The target is a DUF6894 family protein from Methylobacterium planeticum, possibly a single domain of it, and the binder is a nanobody.

Target sequence: MPRYYFDLYAGGRTIRDDCGTELPDLKQAGERAIGALADHAQASSPNAPFAGSVTVRDADGGKLMTADMLLRSERRQA

Starting nanobody: QVQLQESGGGLVQAGGSLRLSCAASGTTFRHLAMGWYRQAPGKEREFVATISSDGSTNYADSVKGRFTISRDNAKNTVYLQMNSLKPEDTAVYYCAVAALPNSLTLSNVAYWGQGTQVTVSS

Computed backbone of the complex, before any changes:
Amino acid sequence: MPRYYFDLYAGGRTIRDDCGTELPDLKQAGERAIGALADHAQASSPNAPFAGSVTVRDADGGKLMTADMLLRSERRQA
Amino acid sequence: QVQLQESGGGLVQAGGSLRLSCAASGTTFRHLAMGWYRQAPGKEREFVATISSDGSTNYADSVKGRFTISRDNAKNTVYLQMNSLKPEDTAVYYCAVAALPNSLTLSNVAYWGQGTQVTVSS
């Protein structure tokens, strides 16, 4: 099975995946990346904007996909 | 507000067993690695065990064969079964959630628990 690496960019931090994991294909790696990003977005304060991304890399360091998420809220005048 | 709550610590005789639990509230972490670190008095926090989002496990050499990590995503909880306990296992045990799905390192911890004391007497 191919090995995929997940790099997180959120909250002004970059967290590189030096371990990776073996997954059957890019579809499953992408689902994992989107899920991790969604977990981070939910863990953020509900009253604060969230911006983050996860990049999926292959074993040679090639970028295969990037998932981006931006969540904003806006209070409106009554 | 994310909170990690450990339970199951206490005093046990050498050779005994304990099961630690860590329940997350305020959100779920089913797509992130979770695990355990420990810190004995006067020492740095050290890796104990991790479980990835897909259930793959990794252990410190000092605990292999004695400790078992598991997770229950429906309960948003990670467990550490500790068997054949030794006095050198005495420490505060911390639950951790990684920022990444597959590995837990001190540089990638997103959330720490408050810690639970494990004391193993001779």
């Amino acid at each position: 099975m191919p090995r995929y690496y997940f790099d997180l960019y959120a909250g002004g931090r970059t967290i590189r995946d030096d371990c990776g994991t073996e997954l059957p294909d890019l579809k499953q790696a992408g689902e994992r990346a989107i899920g991790a990003l969604a977990d981070h977005a939910q863990a953020s304060s509900p009253n604060a904007p969230f911006a983050g991304s996860v990049t999926v890399r292959d074993a040679d360091g090639g970028k295969l996909m990037t998932a981006d998420m931006l969540l904003r809220s806006e209070r409106r005048q009554a | 507000q994310v909170q990690l709550q450990e339970s199951g610590g206490g005093l046990v005789q050498a050779g005994g067993s304990l099961r630690l639990s860590c329940a997350a509230s305020g959100t779920t972490f089913r797509h992130l690695a979770m695990g355990w670190y420990r810190q004995a008095p006067g020492k740095e926090r050290e890796f104990v065990a991790t479980i990835s989002s897909d259930g793959s496990t990794n252990y410190a050499d000092s605990v292999k064969g004695r400790f078992t990590i598991s997770r229950d995503n429906a309960k948003n909880t990670v467990y550490l079964q500790m068997n054949s306990l030794k006095p050198e296992d005495t420490a505060v045990y911390y639950c951790a959630v990684a920022a990444l799905p597959n590995s837990l390192t001190l540089s990638n911890v997103a959330y720490w628990g408050q810690g639970t004391q494990v004391t193993v007497s001779s």

The target's site combines a helical face, from Arg32 to Ala43, with strand residues such as Phe6, Leu8, Ile15 and Thr21 and the loop around Asp17. Numbering is sequential along each chain, not by an antibody scheme. All structures and changes in binding described here are computed, not measured. Each candidate is compared with its parent, the best design up to that point.

What would you expect from Thr28Ile, Ala99Leu and Asn102Ser together? In CDR1, Thr28 grazes the target's Asp39 and Gln42. In CDR3, Ala99 makes a backbone hydrogen bond to the target's His40, while Asn102 packs against its Thr21 and hydrogen-bonds to its Arg32.

Prediction: Expect stronger binding, probably; this becomes the parent. Leu99 keeps the backbone bond and adds packing against the target's Leu8, Ile15 and His40. Ser102 hydrogen-bonds to its Asp17, Ile28 remains peripheral, and the binder's Asp54 gains a hydrogen bond to Thr21. Covering a hydrophobic patch plausibly helps, but no mutation can be credited alone.

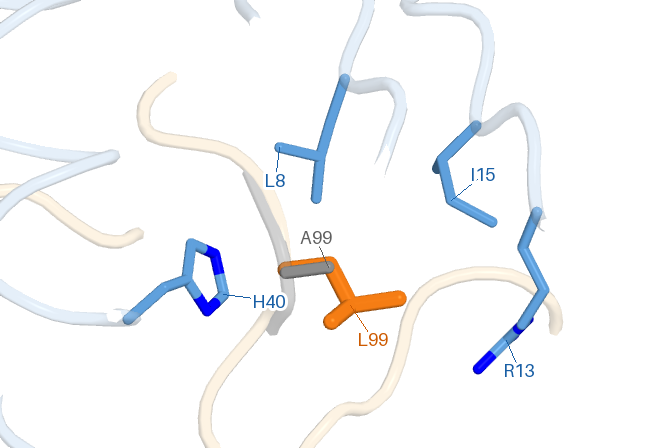
Ala99Leu, with the old side chain gray, the new one orange, and the target's Leu8, Ile15 and His40 blue. Throughout, dashed lines are the polar contacts of just the one model drawn; a bond that most other predictions lack is treated as absent in the text.

How does Leu32Ile alter recognition? This CDR1 leucine rests on the target's Ala36, Asp39 and His40.

Prediction: Recognition worsens sharply, and no reliable complex emerges. Isoleucine is just as hydrophobic, so its branch next to the backbone probably fits poorly against the helix.

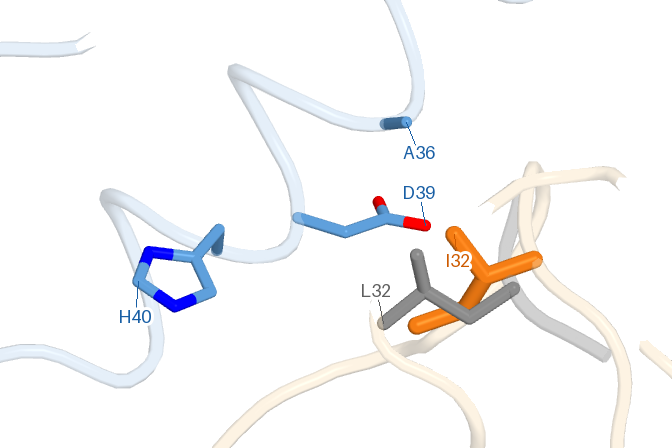
Leu32Ile beside the target's Ala36, Asp39 and His40.

Do Leu32Arg, Ser53Gly and Leu99Gly disrupt association? Leu32 sits on the target's helix, Ser53 in CDR2 brushes its Arg32, and Leu99 covers its Leu8, Ile15 and His40.

Prediction: Yes, severely; the binder has no convincing placement. Losing both leucines probably strips away much of the hydrophobic packing, though the individual effects cannot be separated.

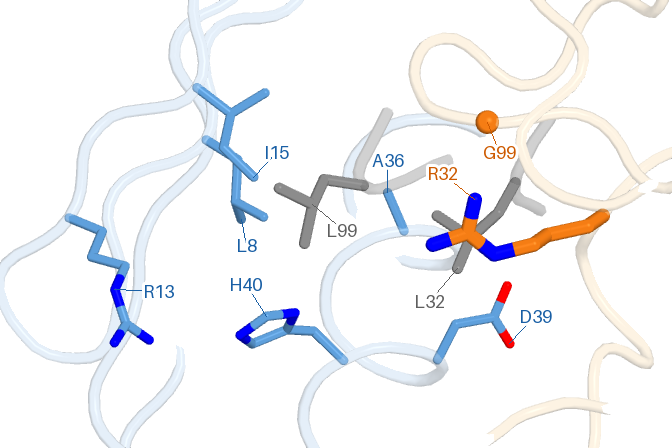
Leu32Arg and Leu99Gly with the target's Leu8, Ile15, Ala36, Asp39 and His40.

Should His31Thr be avoided? This CDR1 histidine packs along the target's helix, hydrogen-bonding to Asp39 and the backbone of Gly35.

Prediction: Yes, binding drops. Thr31 still packs on the helix and keeps a backbone bond to Asp39, but loses both side-chain hydrogen bonds, probably because it is too short. New contacts elsewhere, including a salt bridge from the binder's Asp54 to the target's Arg32, do not compensate.

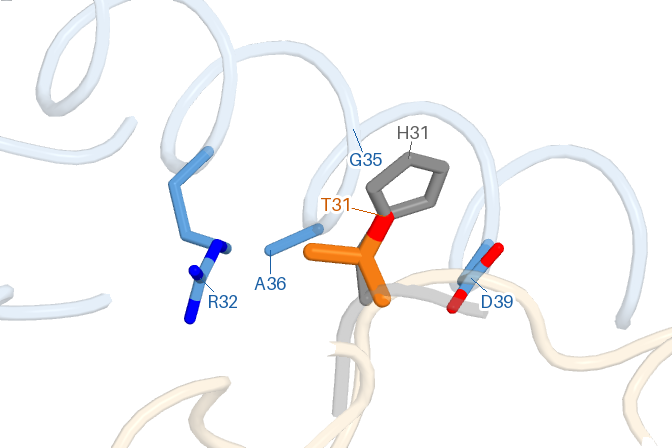
His31Thr with the target's Arg32, Gly35, Ala36 and Asp39.

What would you expect from Pro101Glu? This CDR3 proline lies against the target's Phe6.

Prediction: Expect much weaker binding, with no trustworthy pose. Glutamate likely brings charge into a nonpolar contact while removing proline's restraint on the loop.

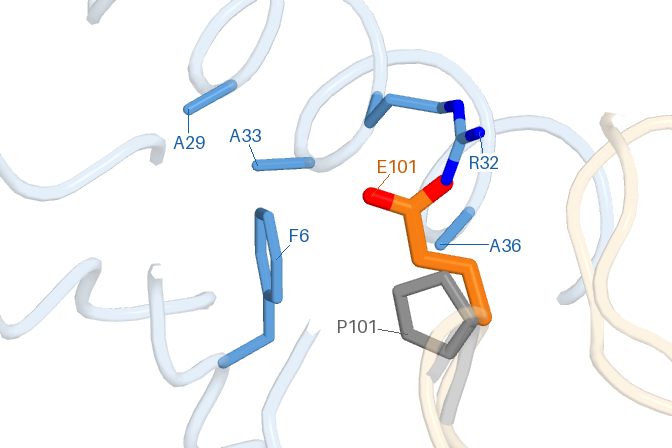
Pro101Glu near the target's Phe6, Arg32 and Ala36.

How do Ile28Arg, His31Asn and Ser103Phe alter recognition? Ile28 skims the target's Asp39, His31 bonds to its Gly35 and Asp39, and Ser103 in CDR3 packs against its Cys19.

Prediction: Recognition worsens greatly, leaving no dependable complex. Losing histidine is a reasonable suspect given the threonine result, but the two bulkier side chains may also contribute.

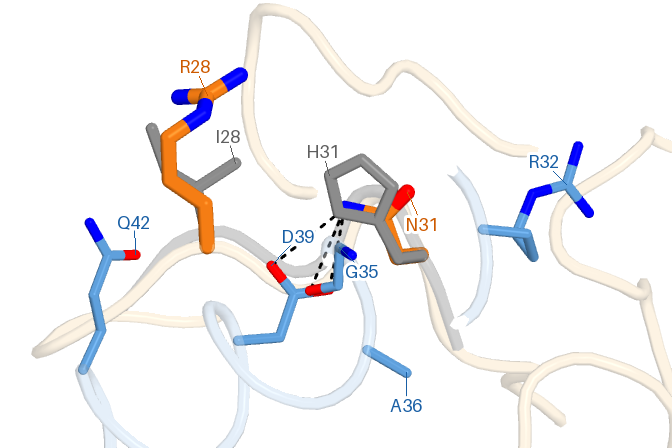
His31Asn and Ile28Arg with the target's Gly35, Asp39 and Gln42.

Does Leu99Val disrupt association? Leu99 packs against the target's Leu8, Ile15 and His40, with a backbone bond to the last.

Prediction: Yes, strongly. Val99 keeps the same partners, although the binder's Asp54 loses its bond to the target's Thr21. The contacts hardly explain so large a drop; a shorter side chain branched beside the backbone may fit less well.

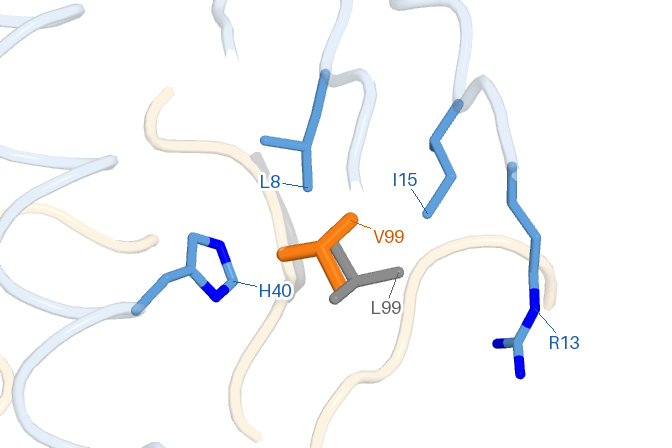
Leu99Val against the target's Leu8, Ile15 and His40.

Should Ser52Ile be avoided? This CDR2 serine only just reaches the target's Thr21.

Prediction: No, it boosts binding, and the candidate becomes the parent. Ile52 makes only light contact with the target's Thr21 and Arg32. However, the binder's Ser53 now hydrogen-bonds to that arginine, and Asp54 trades its Thr21 bond for a salt bridge to it. The binder's Leu32 also gains a backbone bond to the target's Asp39. Isoleucine may help indirectly by positioning its neighbours.

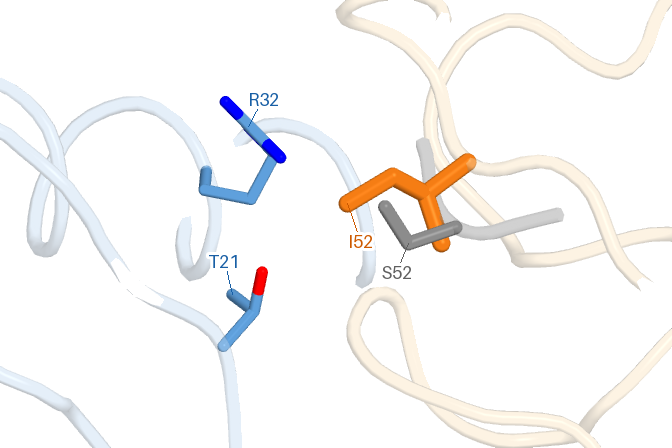
Ser52Ile near the target's Thr21 and Arg32.

What would you expect from Phe29His? This CDR1 phenylalanine has only glancing contact with the target's Asp39.

Prediction: Expect far weaker binding. His29 remains marginal to the interface, and the binder's Thr27 loses its packing on the target's Ala43. Phenylalanine probably supports the shape of CDR1 in a way the more polar ring cannot.

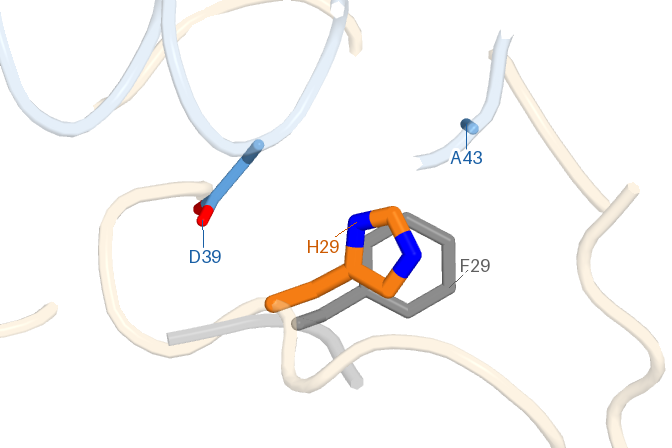
Phe29His near the target's Asp39 and Ala43.

How does Leu99Ile alter recognition? The parent's leucine again covers the target's Leu8, Ile15 and His40.

Prediction: Recognition worsens considerably. Ile99 retains those partners and the backbone bond, so the contacts offer no explanation. It matches leucine in size but branches beside the backbone like valine, suggesting that shape is the problem.

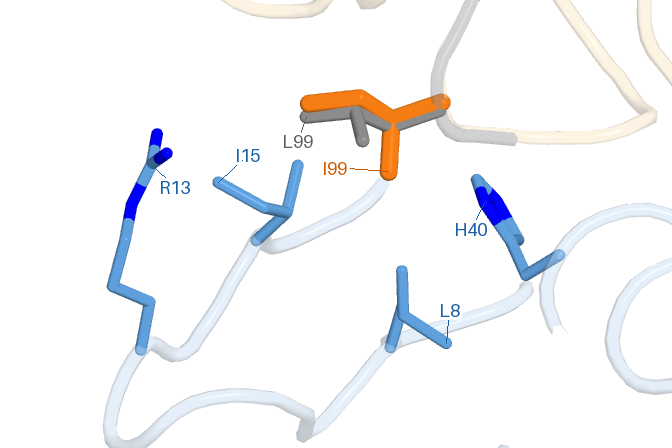
Leu99Ile against the target's Leu8, Ile15 and His40.

Does Met34Arg disrupt association? Met34, at the end of CDR1, has no lasting contact with the target.

Prediction: No, association is promoted, and this is the new parent. Arg34 also stays off the target, while the binder's Arg30 gains a hydrogen bond to the target's Gln42. The benefit is presumably indirect, and its cause is unclear.

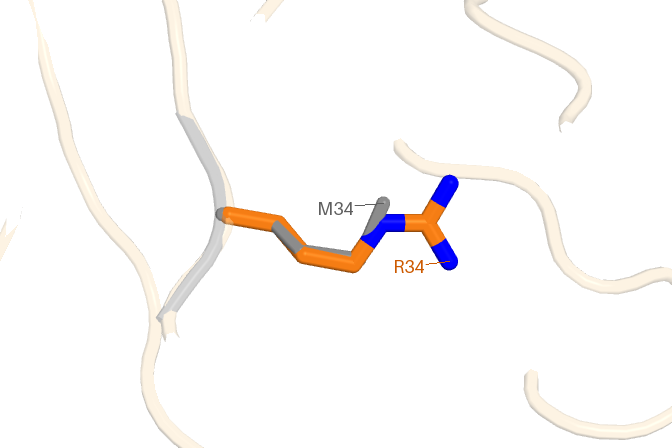
Met34Arg, with no target residue close enough to draw.

Should Leu99Phe be avoided? Leu99 still packs against the target's Leu8, Ile15 and His40.

Prediction: Not necessarily; it is about neutral, so the parent stays. Phe99 preserves the packing and backbone bond and also reaches the target's Arg13. Like leucine, it branches farther from the backbone, which may explain why its bulk is tolerated.

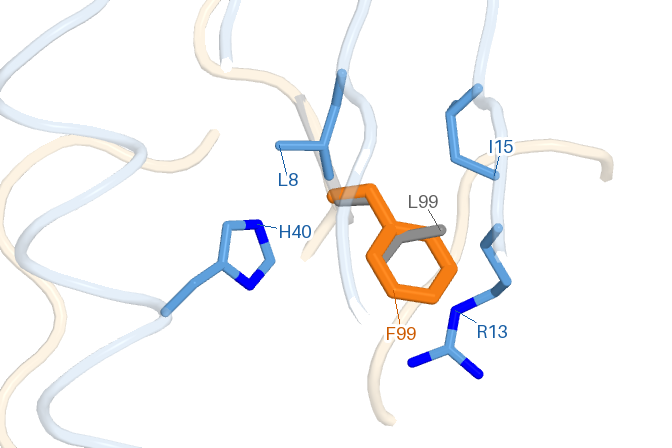
Leu99Phe with the target's Leu8, Arg13, Ile15 and His40.

What would you expect from Pro101Thr, Ser102Asn and Ser107Asn in CDR3? Pro101 packs against the target's Phe6, Arg32 and Ala36. Ser102 touches its Phe6, Gly20 and Thr21 and hydrogen-bonds to its Asp17, while Ser107 makes no consistent contact.

Prediction: Expect much weaker binding, with no credible pose. Asn102 was compatible with a pose in the starting design, so losing proline is the likelier cause, though it is not isolated here.

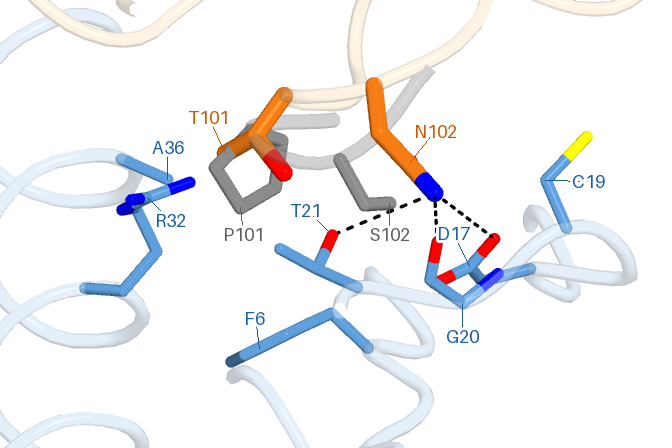
Ser102Asn and Pro101Thr with the target's Phe6, Asp17, Thr21, Arg32 and Ala36.

How does Thr27Gln alter recognition? This CDR1 threonine rests on the target's Ala43.

Prediction: Recognition worsens. Gln27 packs against the target's Gln42 and Ala43 and hydrogen-bonds to the backbone of Asp39 and Ala43. Yet the binder's Arg30 loses its Gln42 bond, and Pro101 loses contact with the target's Arg32. The longer side chain may win its bonds by shifting the wider interface.

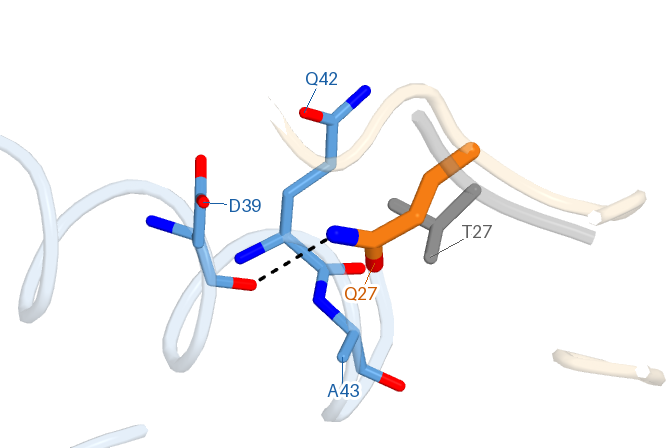
Thr27Gln beside the target's Asp39, Gln42 and Ala43.

Does Pro101Glu disrupt association in the current parent? Here the proline contacts the target's Arg32 and Ala36 as well as Phe6.

Prediction: Yes, drastically; again no reliable complex appears. The nearby arginine might seem a partner for glutamate, but the position appears to need a compact, rigid, nonpolar residue.

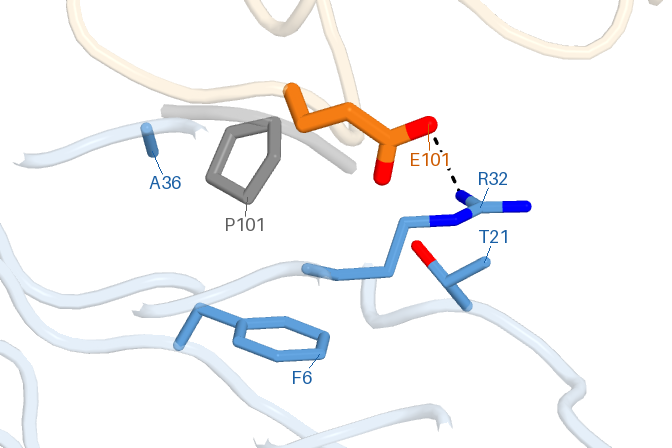
Pro101Glu with the target's Phe6, Thr21, Arg32 and Ala36.

Should Ile28Thr, Ser53Asn and Asp54Tyr together be avoided? Ile28 grazes the target's Asp39 and Gln42, while Ser53 hydrogen-bonds to its Arg32 and Asp54 forms a salt bridge with that arginine.

Prediction: Yes, binding drops. Thr28 stays peripheral, Asn53 only brushes the arginine, and Tyr54 packs against it without a complementary charge. The binder's Thr27 also replaces Arg30 in bonding to the target's Gln42. Losing both polar links to the arginine is a plausible cause, though these mutations are not tested separately.

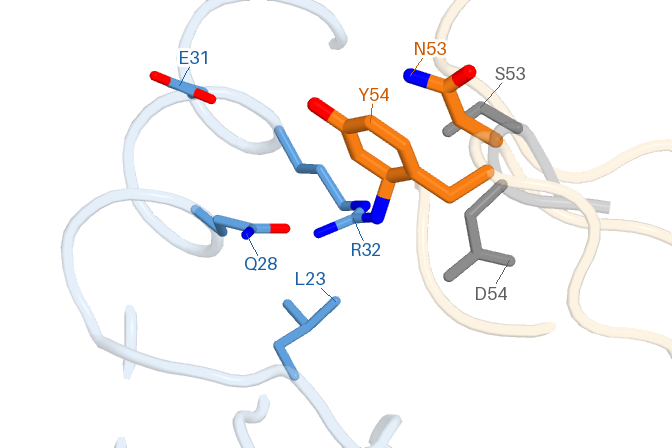
Asp54Tyr and Ser53Asn near the target's Leu23, Gln28, Glu31 and Arg32.

The best design overall is the Met34Arg candidate, which also carries Thr28Ile, Ser52Ile, Ala99Leu and Asn102Ser. It is predicted to bind far better than the start, with a confidently modelled interface.

Final nanobody: QVQLQESGGGLVQAGGSLRLSCAASGTIFRHLARGWYRQAPGKEREFVATIISDGSTNYADSVKGRFTISRDNAKNTVYLQMNSLKPEDTAVYYCAVALLPSSLTLSNVAYWGQGTQVTVSS

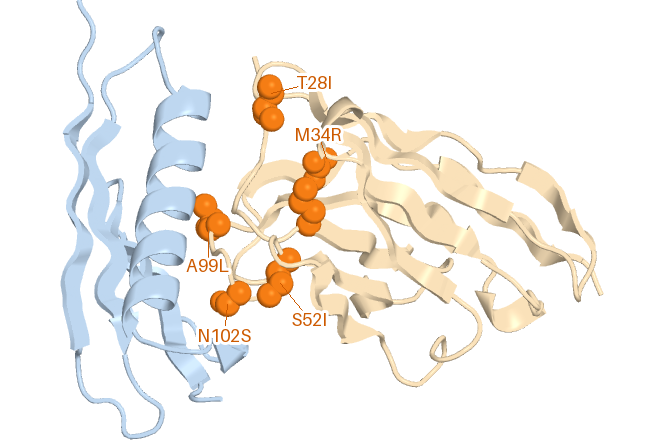
The final complex, with the target pale blue, the binder pale orange, and side chains that differ from the start as orange spheres.

So what does this target want from a binder? Along its helix, the predictions favor His31 for hydrogen bonds to Gly35 and Asp39, and Leu32 for packing, with Phe29 in support and a small Thr27 at the edge. Over the target's Leu8, Ile15 and His40, they favor leucine or phenylalanine at binder position 99. Pro101 suits the target's Phe6, while Ser102 near its Asp17 and the Ser53 and Asp54 pair at its Arg32 supply polar contacts, although their separate contributions are untested. Ile52 and Arg34 appear to help indirectly. The predictions argue against isoleucine at binder position 32, valine or isoleucine at 99, glutamate at 101, and shortening His31. Matching the shape of this surface appears to matter more than simply adding contacts.